# Designing a minibinder for a putative tail component

Target, putative tail component: MSTKINLDEEIKKILDEYELEVIDDMNKAAFDTAKLGVKELKEKSPRSKRAQGGAYAKSWGYTRQKMPFGYTSYVIRNRKHYQLTHLLENGHLIKNQYGSYGRTKPIPHIKPVEIIVQEHFLEDLIKRLK

Starting binder: DDDDDDDDKRAKKVEEILKNISDKYIEKLAEKLKDKDPEVVIKKLENNEDEIYEKVIEFVRKSFSSPEGVFMVIINFLRLIKAIIMNDN

The predicted pose of the binder on its target:
Amino acid sequence: MSTKINLDEEIKKILDEYELEVIDDMNKAAFDTAKLGVKELKEKSPRSKRAQGGAYAKSWGYTRQKMPFGYTSYVIRNRKHYQLTHLLENGHLIKNQYGSYGRTKPIPHIKPVEIIVQEHFLEDLIKRLK
Amino acid sequence: DDDDDDDDKRAKKVEEILKNISDKYIEKLAEKLKDKDPEVVIKKLENNEDEIYEKVIEFVRKSFSSPEGVFMVIINFLRLIKAIIMNDN
Repeated sequence: MSTKINLDEEIKKILDEYELEVIDDMNKAAFDTAKLGVKELKEKSPRSKRAQGGAYAKSWGYTRQKMPFGYTSYVIRNRKHYQLTHLLENGHLIKNQYGSYGRTKPIPHIKPVEIIVQEHFLEDLIKRLK
Repeated sequence: DDDDDDDDKRAKKVEEILKNISDKYIEKLAEKLKDKDPEVVIKKLENNEDEIYEKVIEFVRKSFSSPEGVFMVIINFLRLIKAIIMNDN
């Protein structure tokens, strides 16, 4: 009776402790990946006149969001010039009160960084959870 | 073309993570429960192998495109394994 109760409690403790280790490793991987994502966005974002001369590129940052079970998610946003992201990534029509003057050229920076971040997160987790 | 290859690579990495989690559970149980009864835990996992495999495939297909999705896959997997191990048959 008491031997079975102690064994079940010991098993539960082992499982609970490892769960906390996994969540902690995921939090570390998420933070490192968010830092990389901001760095890559700053490097790959355009710095031309269309992008406010570099102000857009400098405006990347992250915000922490608490998630269930003690996990922290990171949202990467362009804080001051987020309205430019779609226009820079995909291009847009050039128009004014006198007519249309063609289209701006797309400058991909979100999609390439998204791929880098997704790969890095999984690789970081694999290394941490070995 | 490259996008399709990336999805396959991410799926394989998530599968590797889940396998490492399973292996680590077994390792920690074997270490802490040496001469006690680690066979009970191993047997419970073996008896539920089909359910675990089916859930792993389902988890991998659902949510590996974002860190939040990967987190939910891993948490759901941890919960499944704990439920199987702590289930008293």

Every structure and outcome here is a computed prediction, and none comes from a binding measurement.

## Variant 1

Q: Binder Lys24 (helix 1) rests on target Tyr18, loop residue Leu33 on target Leu7, Glu10, Ile11 and Ile14, and Arg79 (helix 3) on target Phe69. What follows from Lys24→Glu, Leu33→Ile and Arg79→Glu?

A: Predicted binding is far weaker, and no reliable complex emerges. Two charge reversals may suit this acidic target poorly, though the reshaped side chain at 33 could also matter.

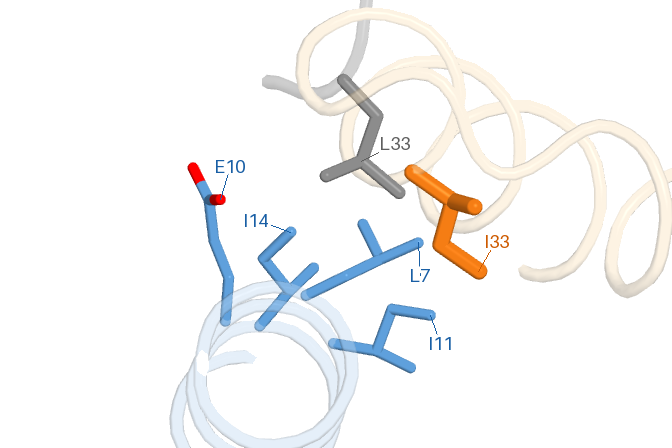
Leu33→Ile with target Leu7, Glu10, Ile11 and Ile14; close-ups show old side chains in gray, new ones in orange and target residues in blue. Only one of the repeated predictions is pictured each time, with dashes for its possible hydrogen bonds; a bond that most other predictions lack is treated as absent in the text.

## Variant 2

Q: Binder Arg10 (helix 1) hydrogen-bonds to target Gln118 and touches Leu122. In helix 3, Phe71 meets target Met26, Phe69 and Tyr71, while Arg79 meets Phe69. How do Arg10→Met, Phe71→Tyr and Arg79→Tyr fare?

A: They are predicted to be very damaging. The binder shifts, Met10 keeps the packing without the hydrogen bond, and neither new tyrosine holds a steady contact. A hydroxyl at 71 may fit the greasy patch badly.

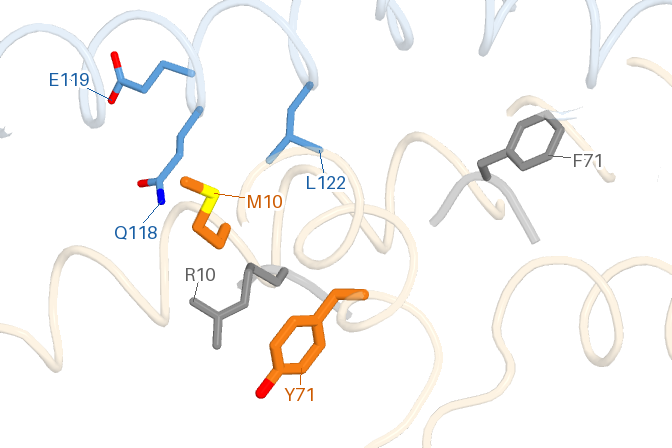
Phe71→Tyr and Arg10→Met, with target Gln118, Glu119 and Leu122.

## Variant 3

Q: Binder loop residue Ser65 makes a backbone hydrogen bond with target Gln118, and Ile75 (helix 3) touches target Ile23 and Phe69. What do Ser65→Lys and Ile75→Arg do?

A: Predicted binding is about the same, and the starting binder remains the working design. Lys65 keeps the bond, plausibly because backbone bonds depend little on the side chain. Arg75 leaves target Ile23 but still lies against Phe69, perhaps through its hydrocarbon stem.

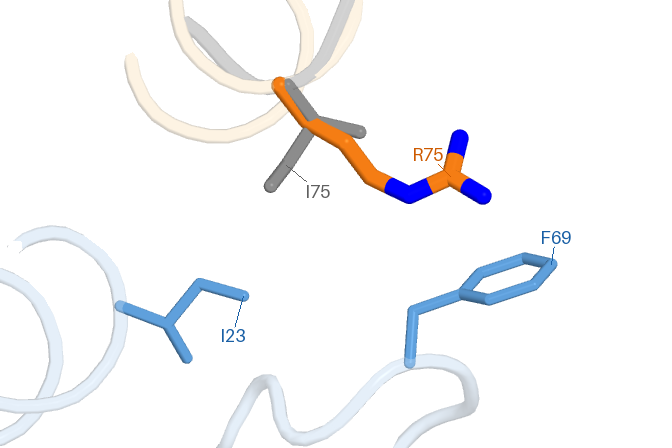
Ile75→Arg, with target Ile23 and Phe69.

## Variant 4

Q: Binder Ile21 (helix 1) touches target Tyr18, and Phe71 covers the target's Met26 patch. Lys82 (helix 3) lies on target Leu15 and forms salt bridges with Asp16 and Glu19. What about Ile21→Glu, Phe71→Lys and Lys82→Glu?

A: The set is predicted to be severely damaging, leaving no credible docking. Two hydrophobic contacts become charged, and Glu82 would face two acids, so any of the three could be responsible.

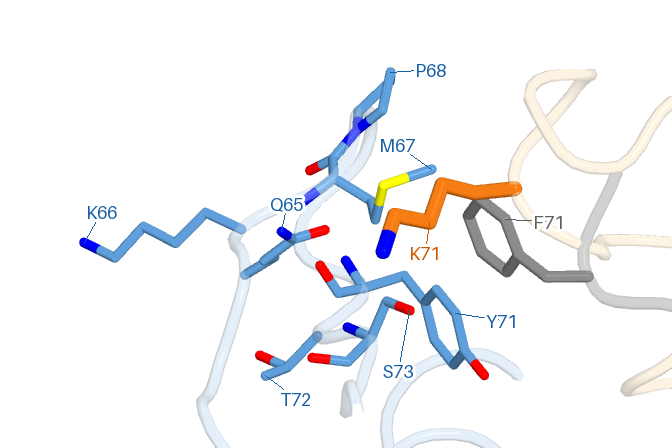
Phe71→Lys, with target residues including Met67, Pro68, Tyr71 and Ser73.

## Variant 5

Q: Binder Lys28 (helix 1) touches target Tyr18 and pairs with Glu21, while Leu33 covers the target's Leu7, Glu10, Ile11 and Ile14. What is the effect of Lys28→Leu and Leu33→Tyr?

A: The pair is predicted to be tolerated, without a gain, and is not kept. Leu28 trades the salt bridge for packing on target Ile14 alongside Tyr18, while Tyr33 reaches only Leu7 and Ile11. Gains and losses may cancel.

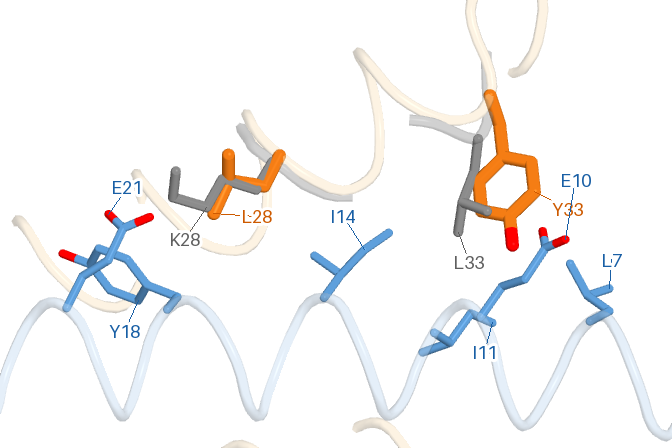
Leu33→Tyr and Lys28→Leu, with target Leu7, Ile11, Ile14, Tyr18 and Glu21.

## Variant 6

Q: Binder Glu16 (helix 1) touches target Ile126, and Phe71 and Ile74 (helix 3) both sit on target Met26. How does the design respond to Glu16→Asp, Phe71→Met and Ile74→Phe?

A: Predicted binding is much weaker. The shorter Asp16 loses its contact, and binder Arg10 loses its hydrogen bond. Yet Met71 newly reaches target Ala30 and Phe121, and Phe74 reaches Leu125. The contacts do not fully explain the drop; touching more residues need not mean fitting better.

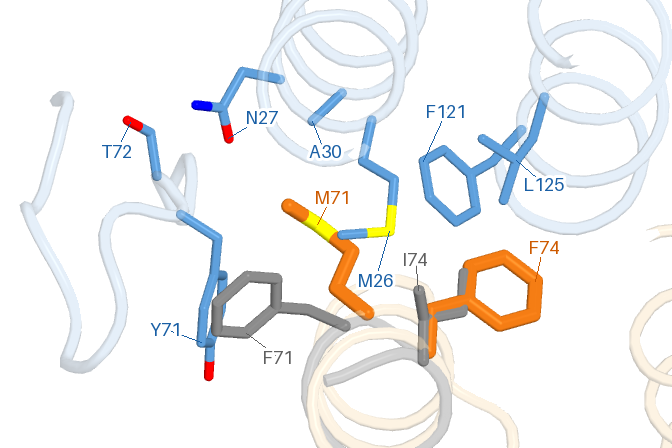
Phe71→Met and Ile74→Phe, with target Met26, Ala30, Tyr71, Phe121 and Leu125.

## Variant 7

Q: Binder Tyr25 (helix 1) lies on target Leu15 and Tyr18, Val41 (helix 2) grazes target Ile11, and Glu68 (helix 3) hydrogen-bonds to target Ser73. What comes of Tyr25→Arg, Val41→Ile and Glu68→Lys?

A: Predicted binding is far weaker, with no dependable placement of the binder. Swapping a ring for a charge against target Leu15 is a plausible cause, though it is not isolated.

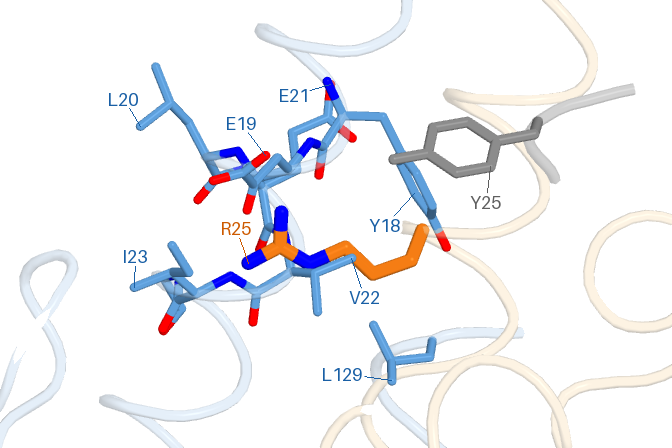
Tyr25→Arg, with target residues including Tyr18, Glu19, Glu21 and Val22.

## Variant 8

Q: Binder Ile17 (helix 1) nestles against target Leu122, Leu125 and Ile126, and Ile74 against target Met26. What happens with Ile17→Leu and Ile74→Phe?

A: These mutations are predicted to be highly damaging, and the complex becomes uncertain. Both stay hydrophobic, which points to shape. Phe74 also appears in variant 6, so crowding there is a reasonable suspicion.

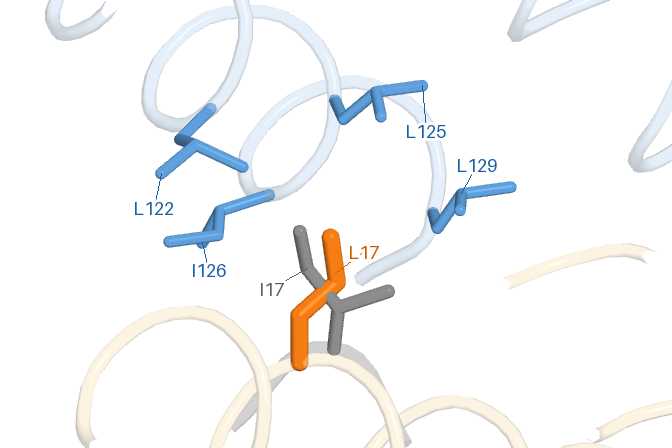
Ile17→Leu, with target Leu122, Leu125, Ile126 and Leu129.

## Variant 9

Q: In binder helix 3, Pro67 touches target Phe121, and Lys82 contacts target Leu15, Asp16 and Glu19. What do Pro67→Trp and Lys82→Leu bring?

A: Predicted binding is weaker. Trp67 meets target Gln118 instead of Phe121. Leu82 keeps the packing on target Leu15 but forfeits both salt bridges, suggesting that charge matters here.

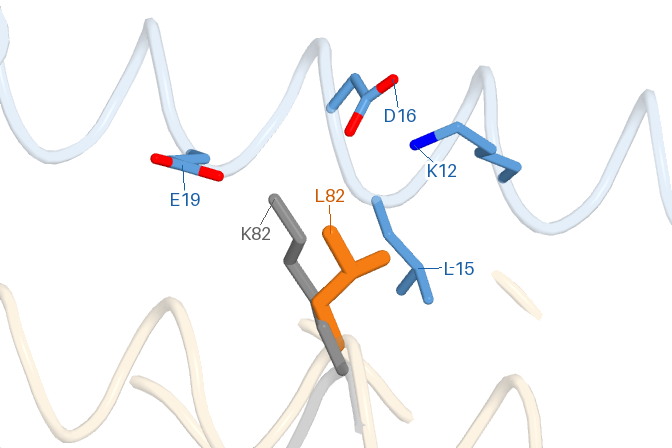
Lys82→Leu, with target Lys12, Leu15, Asp16 and Glu19.

## Variant 10

Q: Binder Val70 (helix 3) sits on target Phe121 and Leu122, near Ile74 on target Met26. How do Val70→Ala and Ile74→Thr turn out?

A: Together they are predicted to be very damaging, and no trustworthy arrangement is found. Smaller side chains, one of them polar, probably leave this hydrophobic surface underfilled.

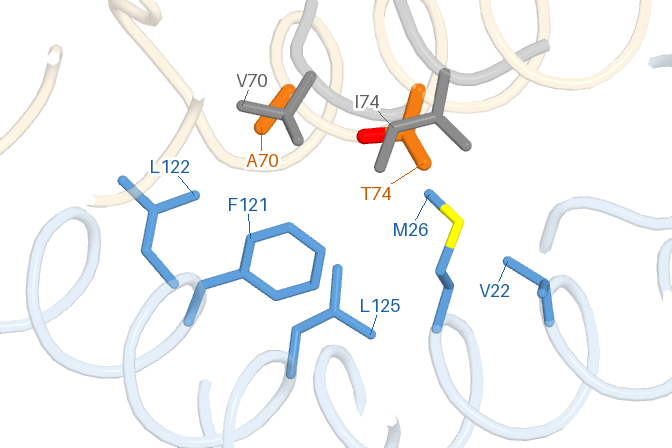
Val70→Ala and Ile74→Thr, with target Val22, Met26, Phe121, Leu122 and Leu125.

## Variant 11

Q: Binder Lys13 (helix 1) pairs with target Glu119 and Glu123 and lies along Leu122 and Ile126. Binder Lys24 touches target Tyr18, and Ile85 (helix 3) touches target Leu15. What results from Lys13→Val, Lys24→Thr and Ile85→Phe?

A: The variant is predicted to bind more weakly. Thr24 and Phe85 keep their partners, but Val13 retains only target Leu122. The missing salt bridges and shorter reach are the likeliest cost.

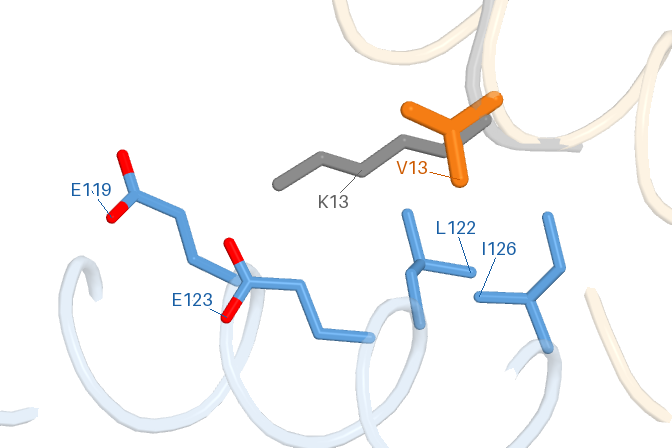
Lys13→Val, with target Glu119, Leu122, Glu123 and Ile126.

## Variant 12

Q: Binder Tyr25 rests on target Leu15 and Tyr18, and Pro67 on target Phe121. What do Tyr25→Phe and Pro67→Gln do?

A: Predicted binding is stronger, and both enter the working design. Each keeps its partners, while binder Glu68 lets go of target Ser73, so the contacts do not explain the gain. Dropping the hydroxyl may suit the hydrophobic surroundings, or glutamine may settle the helix differently.

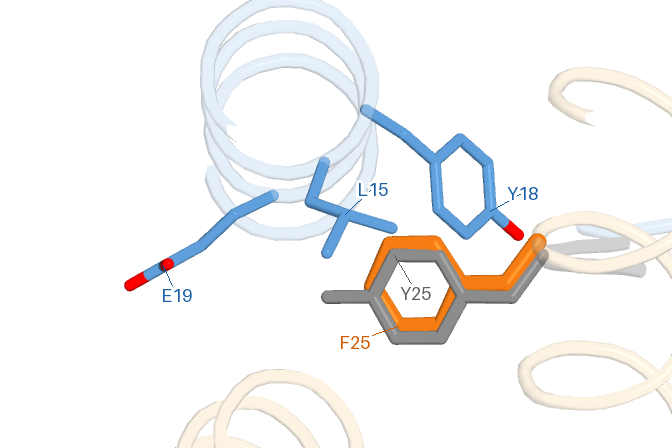
Tyr25→Phe, with target Leu15, Tyr18 and Glu19.

## Variant 13

Q: Along binder helix 3, Gln67 touches target Phe121, Leu78 touches target Glu19 and Val22, and Ile85 touches target Leu15. What about Gln67→Thr, Leu78→Glu and Ile85→Ala?

A: Predicted binding is far weaker, and the binder has no convincing position. Glu78 would put an acid beside target Glu19, and Ala85 would offer less packing; either could contribute.

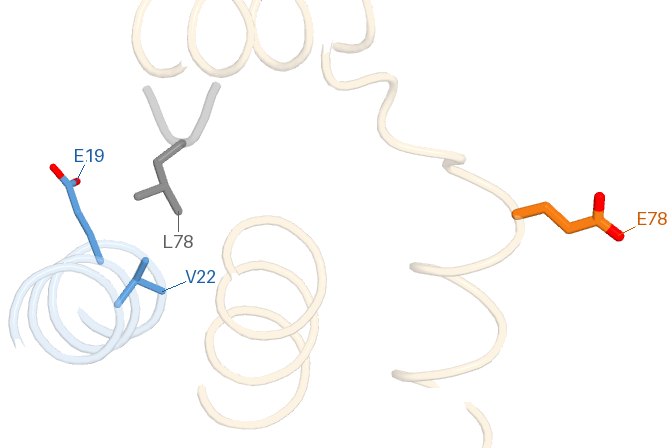
Leu78→Glu, with target Glu19 and Val22.

## Variant 14

Q: Binder Lys24 touches target Tyr18, Gln67 touches target Phe121, and Met86 (helix 3) lies against target Asp8, Lys12 and Leu15. How do Lys24→Ile, Gln67→Val and Met86→Tyr fare?

A: The combination is predicted to be strongly damaging. Ile24 moves to target Leu129 and Lys130, Val67 keeps Phe121, and Tyr86 loses Asp8. Binder helix 1 also gives up contacts with target Leu122 and Ile126, suggesting that it sits less well.

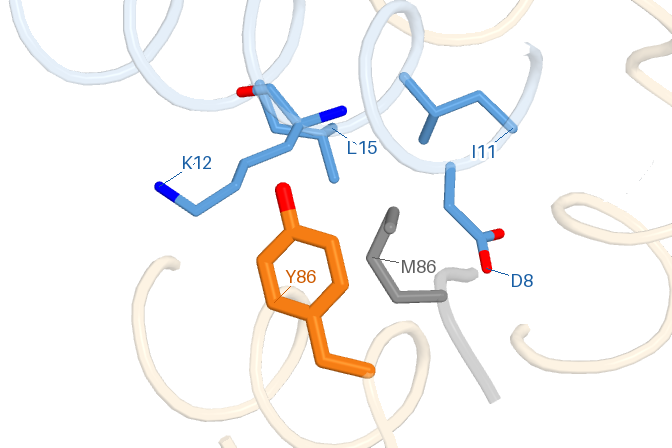
Met86→Tyr, with target Asp8, Ile11, Lys12 and Leu15.

## Variant 15

Q: In binder helix 3, Phe71 meets target Met26 and Tyr71, Met72 meets target Phe69, and Lys82 pairs with target Asp16 and Glu19. What follows from Phe71→Tyr, Met72→Lys and Lys82→Pro?

A: Predicted binding is much weaker, without a reliable complex. Proline removes the charge and probably disrupts the helix, while the other mutations add polar groups to a hydrophobic patch.

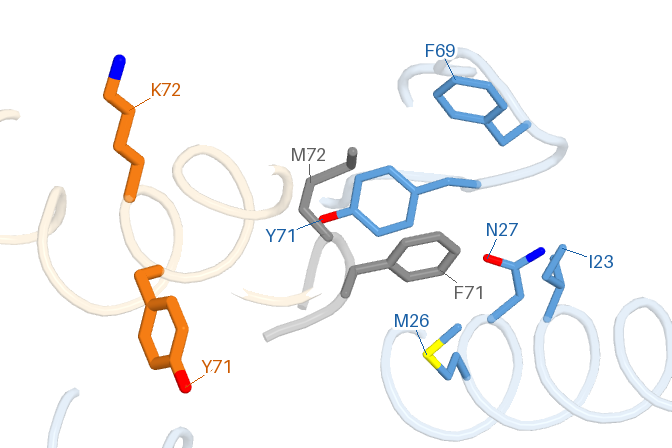
Phe71→Tyr and Met72→Lys, with target Ile23, Met26, Phe69 and Tyr71.

## Variant 16

Q: Binder Arg10 now touches only target Leu122, Ser65 has its backbone bond with target Gln118, and Leu78 lies on target Glu19 and Val22. What is the effect of Arg10→Tyr, Ser65→Lys and Leu78→Phe?

A: They are predicted to be advantageous, and all three join the working design. Tyr10 only brushes target Leu122 and Lys65 has no steady contact, but Phe78 spans target Leu15, Tyr18, Glu19 and Val22. Its broader ring is a likely contributor, although it is never tested alone.

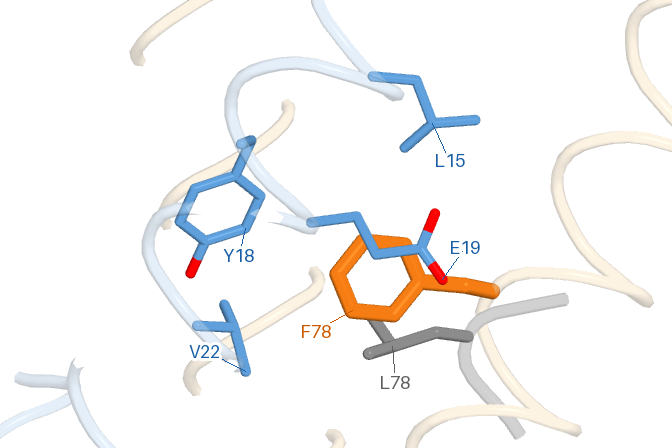
Leu78→Phe, with target Leu15, Tyr18, Glu19 and Val22.

## Variant 17

Q: Binder Asp6 (helix 1) and Val60 (helix 2) have no steady target contacts, while Lys82 engages target Leu15, Asp16 and Glu19. What comes of Asp6→Ile, Val60→Ala and Lys82→Arg?

A: Predicted binding is stronger, and this becomes the working design. Ile6 and Ala60 still make no steady contact, and Arg82 keeps the same partners, perhaps bridging the acids better with its broad charged tip. Elsewhere, binder Lys9 pairs with target Glu119, and Tyr10 and the Phe64 backbone engage target Gln118, so the benefit may be indirect.

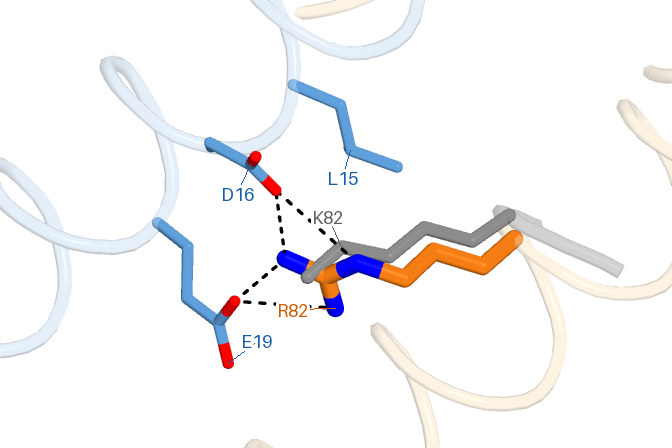
Lys82→Arg, with target Leu15, Asp16 and Glu19.

## Variant 18

Q: Binder Lys9 (helix 1) pairs with target Glu119, and Met86 touches target Lys12. What do Lys9→Arg and Met86→Leu do?

A: Predicted binding is essentially unchanged, so neither is kept. Arg9 preserves the salt bridge, and Leu86 touches target Asp8 as well as Lys12. Similar chemistry seems to serve equally well at these edges.

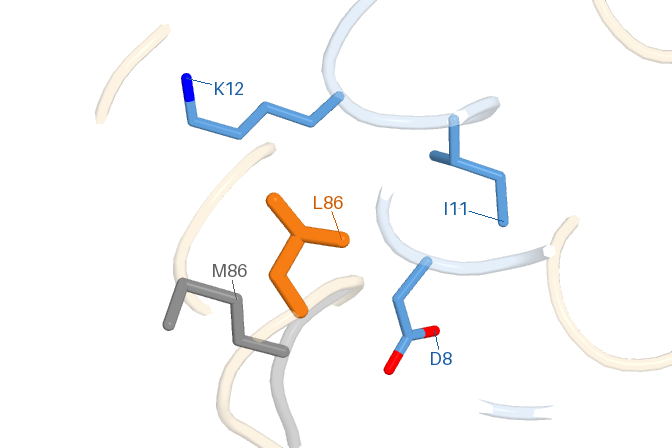
Met86→Leu, with target Asp8, Ile11 and Lys12.

## The final design

Variant 17 is the best overall, with a confidently modelled interface and far stronger predicted binding than the start. It carries Asp6→Ile, Arg10→Tyr, Tyr25→Phe, Val60→Ala, Ser65→Lys, Pro67→Gln, Leu78→Phe and Lys82→Arg.

Final binder: DDDDDIDDKYAKKVEEILKNISDKFIEKLAEKLKDKDPEVVIKKLENNEDEIYEKVIEFARKSFKSQEGVFMVIINFFRLIRAIIMNDN

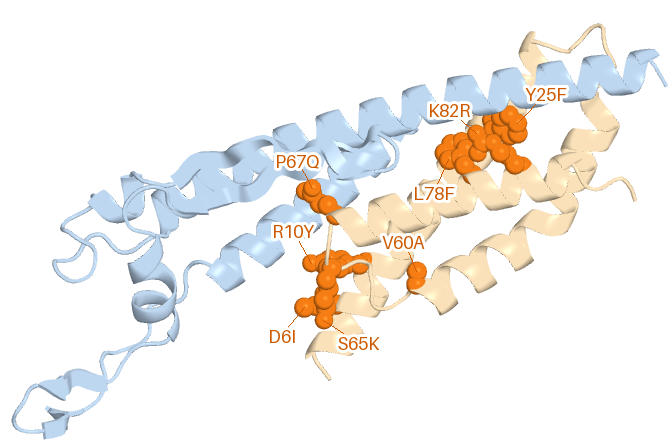
The final complex, with the target pale blue, the binder pale orange and side chains that differ from the start as orange spheres.

## What this target wants

The predictions favor closely fitted hydrophobic side chains on binder helices 1 and 3. Phe25 and Phe78 cover target Leu15 and Tyr18, while Leu29 and loop residue Leu33 cover target Ile11 and Ile14. Binder Ile17, Val70, Phe71 and Ile74 fill the surface formed by target Met26, Phe121, Leu122, Leu125 and Ile126. Every variant altering any of these last four binder positions has much weaker predicted binding.

Around this core, the predictions favor long, positively charged side chains: binder Arg82 facing target Asp16 and Glu19, and binder Lys9 and Lys13 facing target Glu119 and Glu123. Glutamine accompanies the best outcome at binder position 67, and positions 28, 33, 65, 75 and 86 allow some variation.

They disfavor charges in the hydrophobic core, acids beside target Glu19, loss of the positive charge at 13 or 82, and resizing Ile74. Because mutations always come in groups, each single-position preference remains an inference.